The starting design was an antibody Fv set against a patch of strands, helices and loops on thymidylate kinase (dtmk-1) from Caenorhabditis elegans. The structures were computed rather than measured, so every effect on binding is a prediction.

Target: MATDQKRGLLIVFEGLDRSGKSTQAKRLVESINKKSTESGDASSSPSAVLQAFPDRSSSIGKLIDQYLRKEIDMDEHALHLLFSADRFSKNQMIRDNIAKGIDVICDRYCYSGVAYSLAKGLPEQWVRSSDVGLPKPDAVLFFDVSPEVAAQRGGFGEERLETATIQQKVAAVMPTLRDDAYWKTVNADGDLDSVEKNVFRIYENLDREKPFESLEKI

Starting design: VH: QITLKESGPTLVKPTQTLTLTCTVSGFSLSSYGVHWIRQPPGKALEWLGVIYSGGSTDYNAAFMSRLTITKDNSKNQVVLTMNNMDPVDTATYYCARKGYYGWGSYFDYWGQGTLVTVSS VL: DIQMTQSPSSLSASVGDRVTITCKASQDIYDYVAWYQQKPGKAPKLLIYDASYLETGVPDRFSGSGYGTDFTFTISSLQPEDIATYFCQQYDNYPLTFGQGTKLEIK

This is the structural model for those sequences.
Amino acid sequence: MATDQKRGLLIVFEGLDRSGKSTQAKRLVESINKKSTESGDASSSPSAVLQAFPDRSSSIGKLIDQYLRKEIDMDEHALHLLFSADRFSKNQMIRDNIAKGIDVICDRYCYSGVAYSLAKGLPEQWVRSSDVGLPKPDAVLFFDVSPEVAAQRGGFGEERLETATIQQKVAAVMPTLRDDAYWKTVNADGDLDSVEKNVFRIYENLDREKPFESLEKI
Amino acid sequence: QITLKESGPTLVKPTQTLTLTCTVSGFSLSSYGVHWIRQPPGKALEWLGVIYSGGSTDYNAAFMSRLTITKDNSKNQVVLTMNNMDPVDTATYYCARKGYYGWGSYFDYWGQGTLVTVSS
Amino acid sequence: DIQMTQSPSSLSASVGDRVTITCKASQDIYDYVAWYQQKPGKAPKLLIYDASYLETGVPDRFSGSGYGTDFTFTISSLQPEDIATYFCQQYDNYPLTFGQGTKLEIK
């Protein structure tokens, strides 16, 4: 029979700083790969991979990292385009993994890029246009956390985009990007283990129903 | 304070096109999808379709050849258009909002419904 | 299409009784089940989603359980205001489908 191997899923994790999304992205990748190993598949490749944006280890990501650490300044339009370029630099890697049946779990994607640039007052049409052509996610898991719970989690305010003012503006913009055709809202106020169980349940439903056909484009 | 309200004709002749409008308040159509569901007298509810917050649609295959759902976010309106009505399409028609949390399409708010009778 | 078979189709009970309504799915739908209350002449009201999660503002005498194909909805102590039709809904796969309803009356 022709190969009916299901393609991998592109799953994007979005949310405000201190929403727990990065921890949950790591846990999901670990859970997928653990289940693959337990099924006796001795494959040399993983069943899922984690891709964070910005990728601070890449050439483009190192420039972004310098900006975020307050080591350099740059024009806000230039910064927006660098974030978008960082995503496109991984475009082929994402497509190749998906074609091989490997899930790609992104910690942030274009929705972060749009939300932060809109929060800074850049024109909406311009801001949205730079990511056109990226692969469209099969799902966006949006981690909705109350400000009270987020404030109790440590490690906040050290980088340029971590101020209360910016986070408030991003919080107001992010819901306007929601499309409940493929956005799934996760209540992130619970403890990490309970949120993890809910995240994995969402994944299992997506994995069971994914189509044979290729990813759409944004 | 969240409300949905169906409006449109209550009597339609066979073969005519039904147009129903769902007017929403207390939430944004840019954030929530709206579904159409109907209930024929004495029978179970039937899901017709959805328009998602981003504007894409999904339809029940049984109705998709004659069903269109559109919206205007600025007017807070979702419009159901159903062609070639038949007496078996007599039902109370509801619009409903998809819940914010959790998986899938359960409905946290419903309109009152409007009874549409299809007869000669 | 996934069929949801609800039992019983009607039920008569006294105030204070424990009431149980069941839904059976024609295939595994995990816990993707919601339960609704519809009073005569009124819009449906969500009570329970994801089989067991109580919607905000819903009294705790209402509960749900189940996983896979067999789902149960319970009113622990029936009140006069609970006269309504109750129905389940699956949302595991399109088309979304509903149970036929259980008409609950007070003796």

Numbering runs sequentially along each chain. H: and L: mark the antibody's heavy and light chains, and unprefixed residues belong to the target.

H:Gly33, H:Ser53 and H:Gly54 hydrogen-bonded to the target's Arg178–Ala181 loop, with H:Tyr52 resting against it. In CDR-H3, H:Tyr100 and H:Tyr101 lay over the strands at Asp144 and Thr185, while H:Trp103 nestled among Lys184, Ile202, Asn205 and Leu206. L:Asp31 and L:Asp50 formed salt bridges to the helical Arg201, with L:Tyr32 packed alongside.

## Trial 1

H:p.Asp58Glu + L:p.Tyr53Asn left predicted binding essentially unchanged. Neither position held a lasting target contact before or after. A hydrogen bond appeared from H:Ser31 to the Pro175 backbone without evident benefit, and the starting design remained the parent sequence.

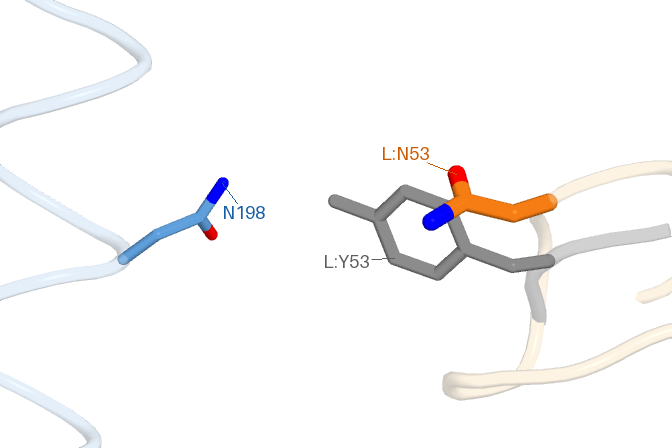
L:p.Tyr53Asn is shown near Asn198, with the old side chain gray, the new one orange and the target blue. Each close-up shows one of several predicted models, with close polar atoms joined by dashes; a bond that most other predictions lack is treated as absent in the text.

## Trial 2

H:p.Ser31Tyr + L:p.Tyr53Asn probably impaired predicted binding and was dropped. H:Ser31 had only grazed the target, whereas tyrosine leaned on Pro175 and Thr176 and hydrogen-bonded through its backbone to Arg178. L:Asn53 stayed uninvolved. The added contacts gave no obvious reason for a loss.

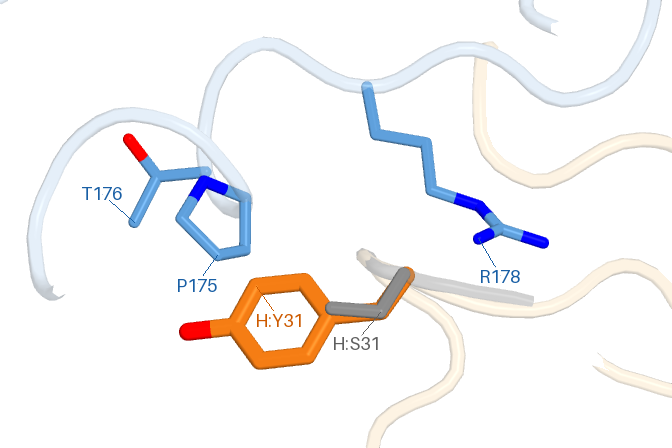
H:p.Ser31Tyr appears beside Pro175, Thr176 and Arg178.

## Trial 3

H:p.Ser105Asn was predicted, with some doubt, to impair binding and was not kept. Neither side chain engaged the target, but nearby H:Trp103 traded Lys184, Asn205 and Leu206 for Val186, Asn198 and Arg201. This CDR-H3 position may therefore influence how the tryptophan seats.

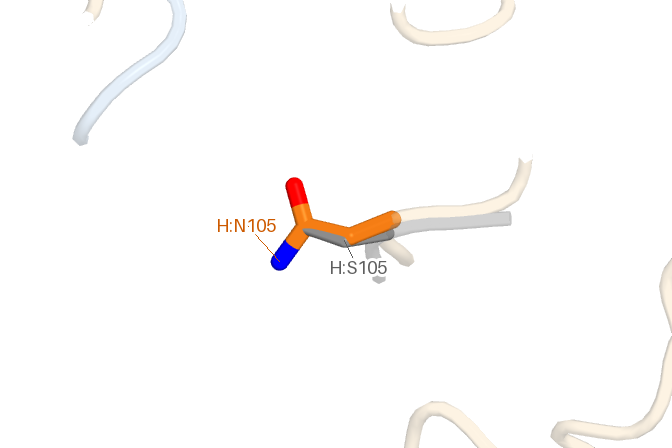
H:p.Ser105Asn is shown with no target residue close enough to draw.

## Trial 4

H:p.Ser31Asn + L:p.Tyr53Asn was predicted to impair binding, so the parent sequence stood. H:Asn31 replaced serine's glancing contacts with a backbone hydrogen bond to Arg178, as tyrosine had. The light-chain mutation again made no contact and had seemed harmless in trial 1, so suspicion fell on the loss of H:Ser31.

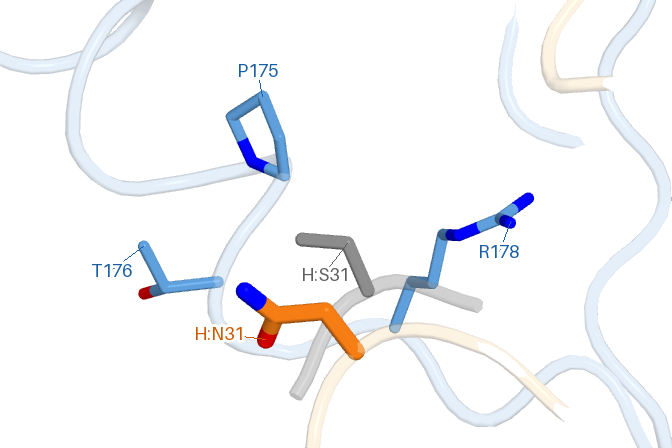
H:p.Ser31Asn is drawn with Pro175, Thr176 and Arg178.

## Trial 5

H:p.Ser105Asp + L:p.Tyr53Asn was predicted to improve binding greatly, and both mutations entered the parent sequence. Neither site had a persistent target contact before or after, so contacts did not explain the gain. Aspartate was the likelier contributor, since L:Asn53 had brought no gain in earlier pairings. Given that the similarly shaped H:Asn105 had not helped, negative charge may have steadied CDR-H3 or complemented a patch bearing Arg178, Lys184 and Arg201.

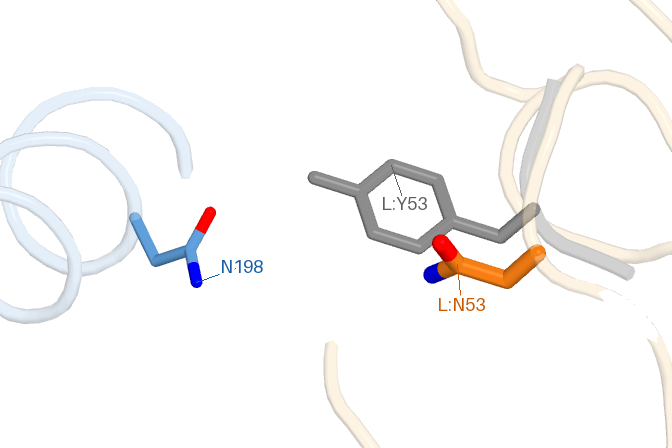
L:p.Tyr53Asn is pictured with Asn198.

## Trial 6

With H:p.Asp105Ser + L:p.Tyr30Trp, predicted binding was severely impaired, and the pair was discarded. L:Tyr30 had brushed Asn205, whereas tryptophan settled against Glu204. The restored serine stayed off the target, and H:Lys98 lost its packing against Asp180. Either mutation could have been responsible.

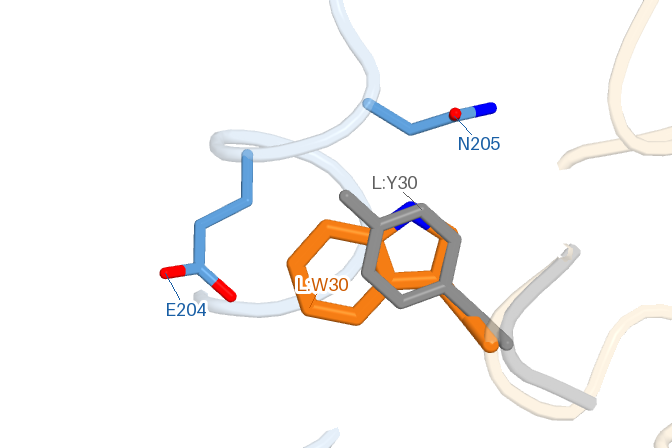
L:p.Tyr30Trp is shown beside Glu204 and Asn205.

## Trial 7

H:p.Asp105Ser + L:p.Thr56Arg was predicted to impair binding sharply and was set aside. Neither position engaged the target in either form, although H:Tyr100 came away from Arg178. Removal of H:Asp105 was common to this loss and the previous one, which strengthened the case for aspartate without isolating it.

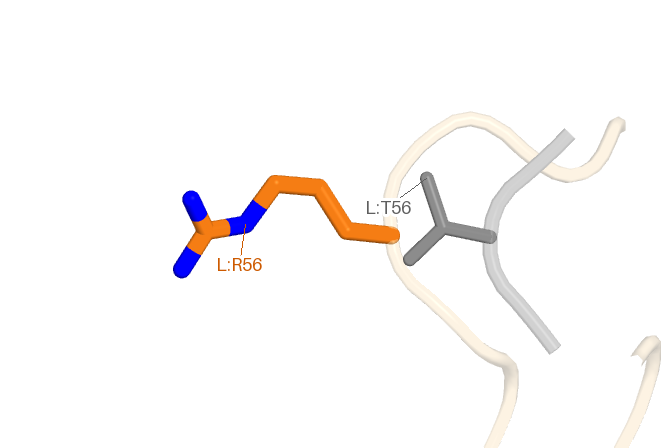
L:p.Thr56Arg appears with no target residue within drawing range.

## Trial 8

H:p.His35Asn + L:p.Tyr91His + L:p.Tyr94Phe was predicted to improve binding, giving a new parent sequence. None of these CDR-H1 and CDR-L3 residues, old or new, held on to the target. Such positions often lie where the heavy and light domains meet, so better support for the binding loops was plausible, but no single mutation could be credited.

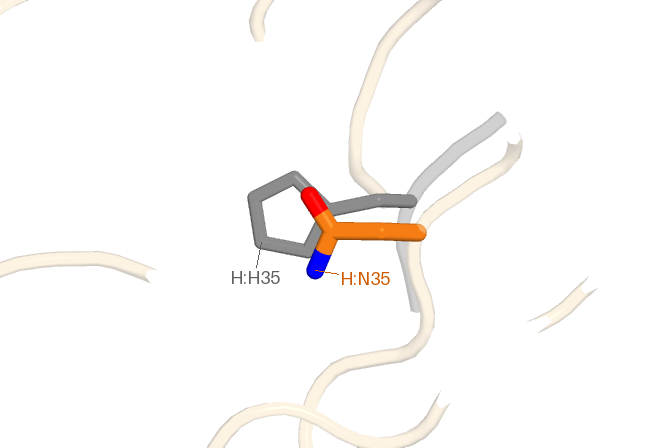
H:p.His35Asn is pictured without target residues, none being near enough.

## Trial 9

L:p.Asn53Tyr + L:p.Phe94Tyr + L:p.Leu96Trp made no appreciable difference to predicted binding and was not retained. The restored L:Tyr53 just reached Asn198, while both CDR-L3 sites stayed out of contact. Unless opposing effects cancelled, neither L:Asn53 nor L:Phe94 was essential.

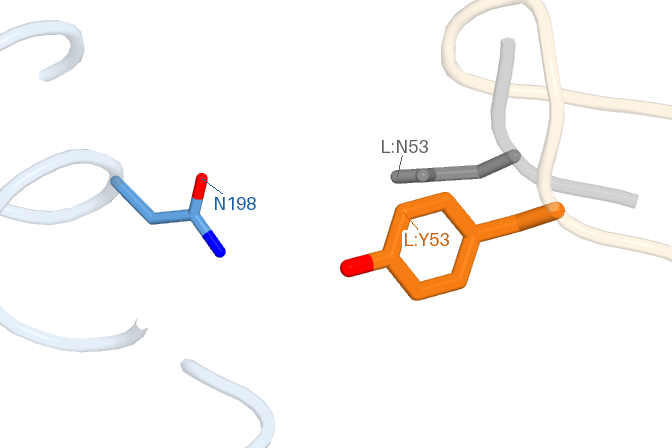
L:p.Asn53Tyr is drawn near Asn198.

## Trial 10

H:p.Tyr52Met was predicted to impair binding greatly and was rejected. The CDR-H2 tyrosine had covered Asp180 and Ala181, but methionine kept only Ala181. H:Ser53 also lost a hydrogen bond to Asp180, and H:Lys98 ended up near the like-charged Arg178. The flat, rigid ring probably organized the polar contacts around this loop in a way a flexible side chain could not.

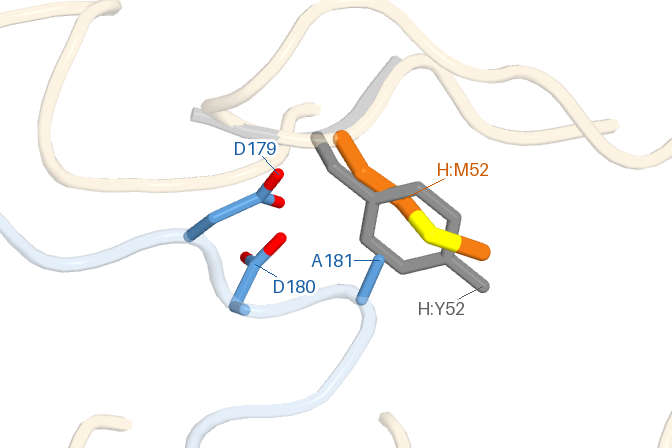
H:p.Tyr52Met is shown against Asp179, Asp180 and Ala181.

## Trial 11

After H:p.Ser31Thr, predicted binding was about the same, and serine stayed. Threonine kept the backbone hydrogen bond to Arg178 that serine by now made, but lost the bond to the Pro175 backbone, while L:Tyr32 gained packing against Arg201. A small hydroxyl-bearing residue seemed to suit this site better than tyrosine or asparagine.

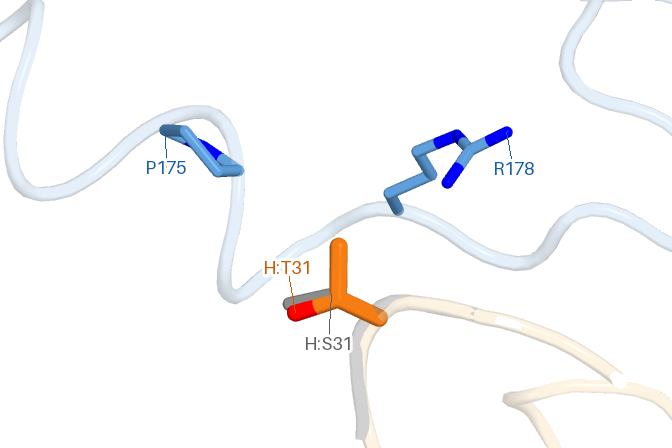
H:p.Ser31Thr appears with Pro175 and Arg178.

## Trial 12

L:p.Asn93Lys was predicted to improve binding slightly and was carried forward. The CDR-L3 asparagine had made no lasting contact, whereas the longer lysine skimmed Asn205 on the target helix. Extra reach may have helped, though so faint a contact was thin evidence.

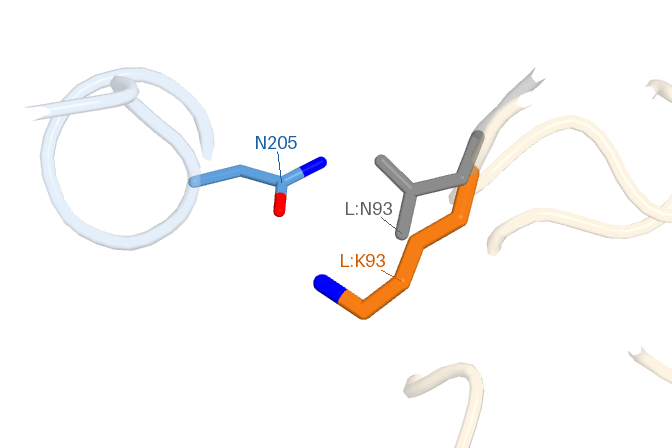
L:p.Asn93Lys is pictured beside Asn205.

## Trial 13

H:p.Tyr32Asn + H:p.Gly33Tyr heavily impaired predicted binding, leaving the parent sequence in place. H:Tyr32 had lightly touched Arg178 and Asp180, and the H:Gly33 backbone had hydrogen-bonded to Asp180. The mutant could not be placed reliably, so its contacts were unknown. A ring in place of glycine may have crowded the target loop, but the mutations were not tested separately.

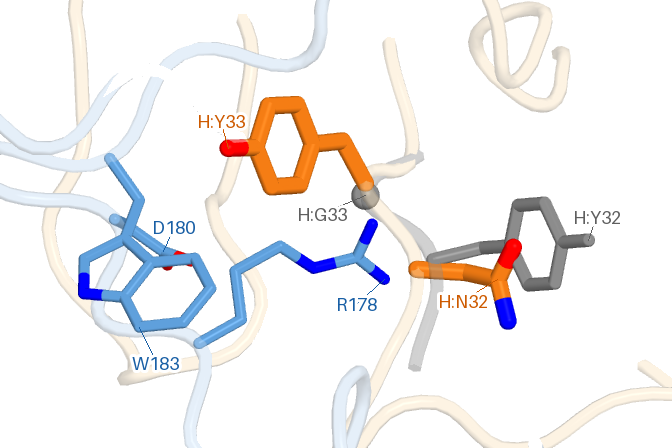
H:p.Tyr32Asn + H:p.Gly33Tyr is shown with Arg178, Asp180 and Trp183, the old binder overlaid on the new pose.

## Trial 14

H:p.Gly54Trp + H:p.Trp103Gln was predicted to impair binding severely and was not adopted. The H:Gly54 backbone had hydrogen-bonded to Asp179 and Lys217, and H:Trp103 had packed between strand and helix. No trustworthy pose emerged for the mutant. Added bulk in CDR-H2, loss of the broad nonpolar face against Ile202 and Leu206, or both could have accounted for this.

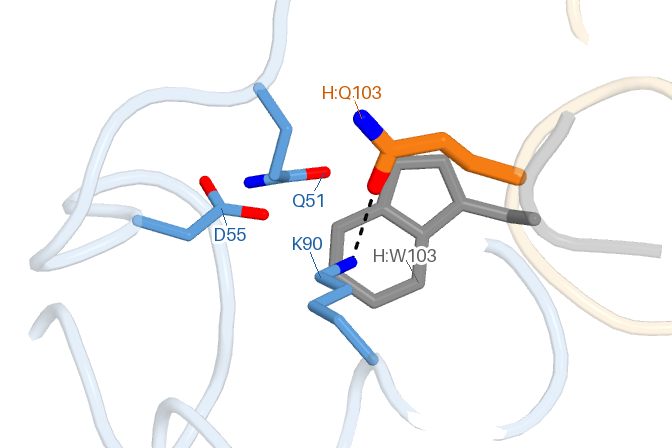
H:p.Trp103Gln is drawn with Gln51, Asp55 and Lys90, the old binder superimposed on the new pose.

## The resulting design

The best design came from trial 12 and was predicted to bind far better than the start. It carried H:p.His35Asn + H:p.Ser105Asp + L:p.Tyr53Asn + L:p.Tyr91His + L:p.Asn93Lys + L:p.Tyr94Phe, and its interface was modelled with confidence.

Final design: VH: QITLKESGPTLVKPTQTLTLTCTVSGFSLSSYGVNWIRQPPGKALEWLGVIYSGGSTDYNAAFMSRLTITKDNSKNQVVLTMNNMDPVDTATYYCARKGYYGWGDYFDYWGQGTLVTVSS VL: DIQMTQSPSSLSASVGDRVTITCKASQDIYDYVAWYQQKPGKAPKLLIYDASNLETGVPDRFSGSGYGTDFTFTISSLQPEDIATYFCQQHDKFPLTFGQGTKLEIK

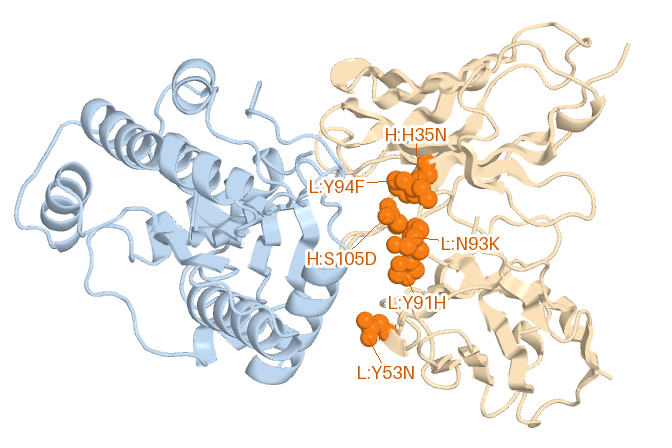
The whole final complex is shown with the target pale blue, the binder pale orange and side chains that differ from the start as orange spheres.

The predictions favored preserving the central contacts and adjusting their surroundings. At the Arg178–Ala181 loop, that meant an aromatic H:Tyr52 among small hydrogen-bonding residues: H:Gly33, H:Ser53, H:Gly54 and H:Ser31, where threonine was also tolerated. Along the strand, H:Tyr100 and H:Tyr101 supplied flat packing surfaces, and H:Gly102 paired backbone to backbone with Thr185. At the helix, the favored design kept the large H:Trp103 ring against Ile202 and neighboring Leu206, acidic L:Asp31 and L:Asp50 at Arg201, and L:Asp92 hydrogen-bonded to Asn205.

Outside the direct contacts, the clearest predicted preference was for designs carrying the acidic H:Asp105. The predictions argued against giving up that aspartate or the H:Tyr52 ring, and against combinations that put bulk on the contacting glycines or replaced H:Trp103.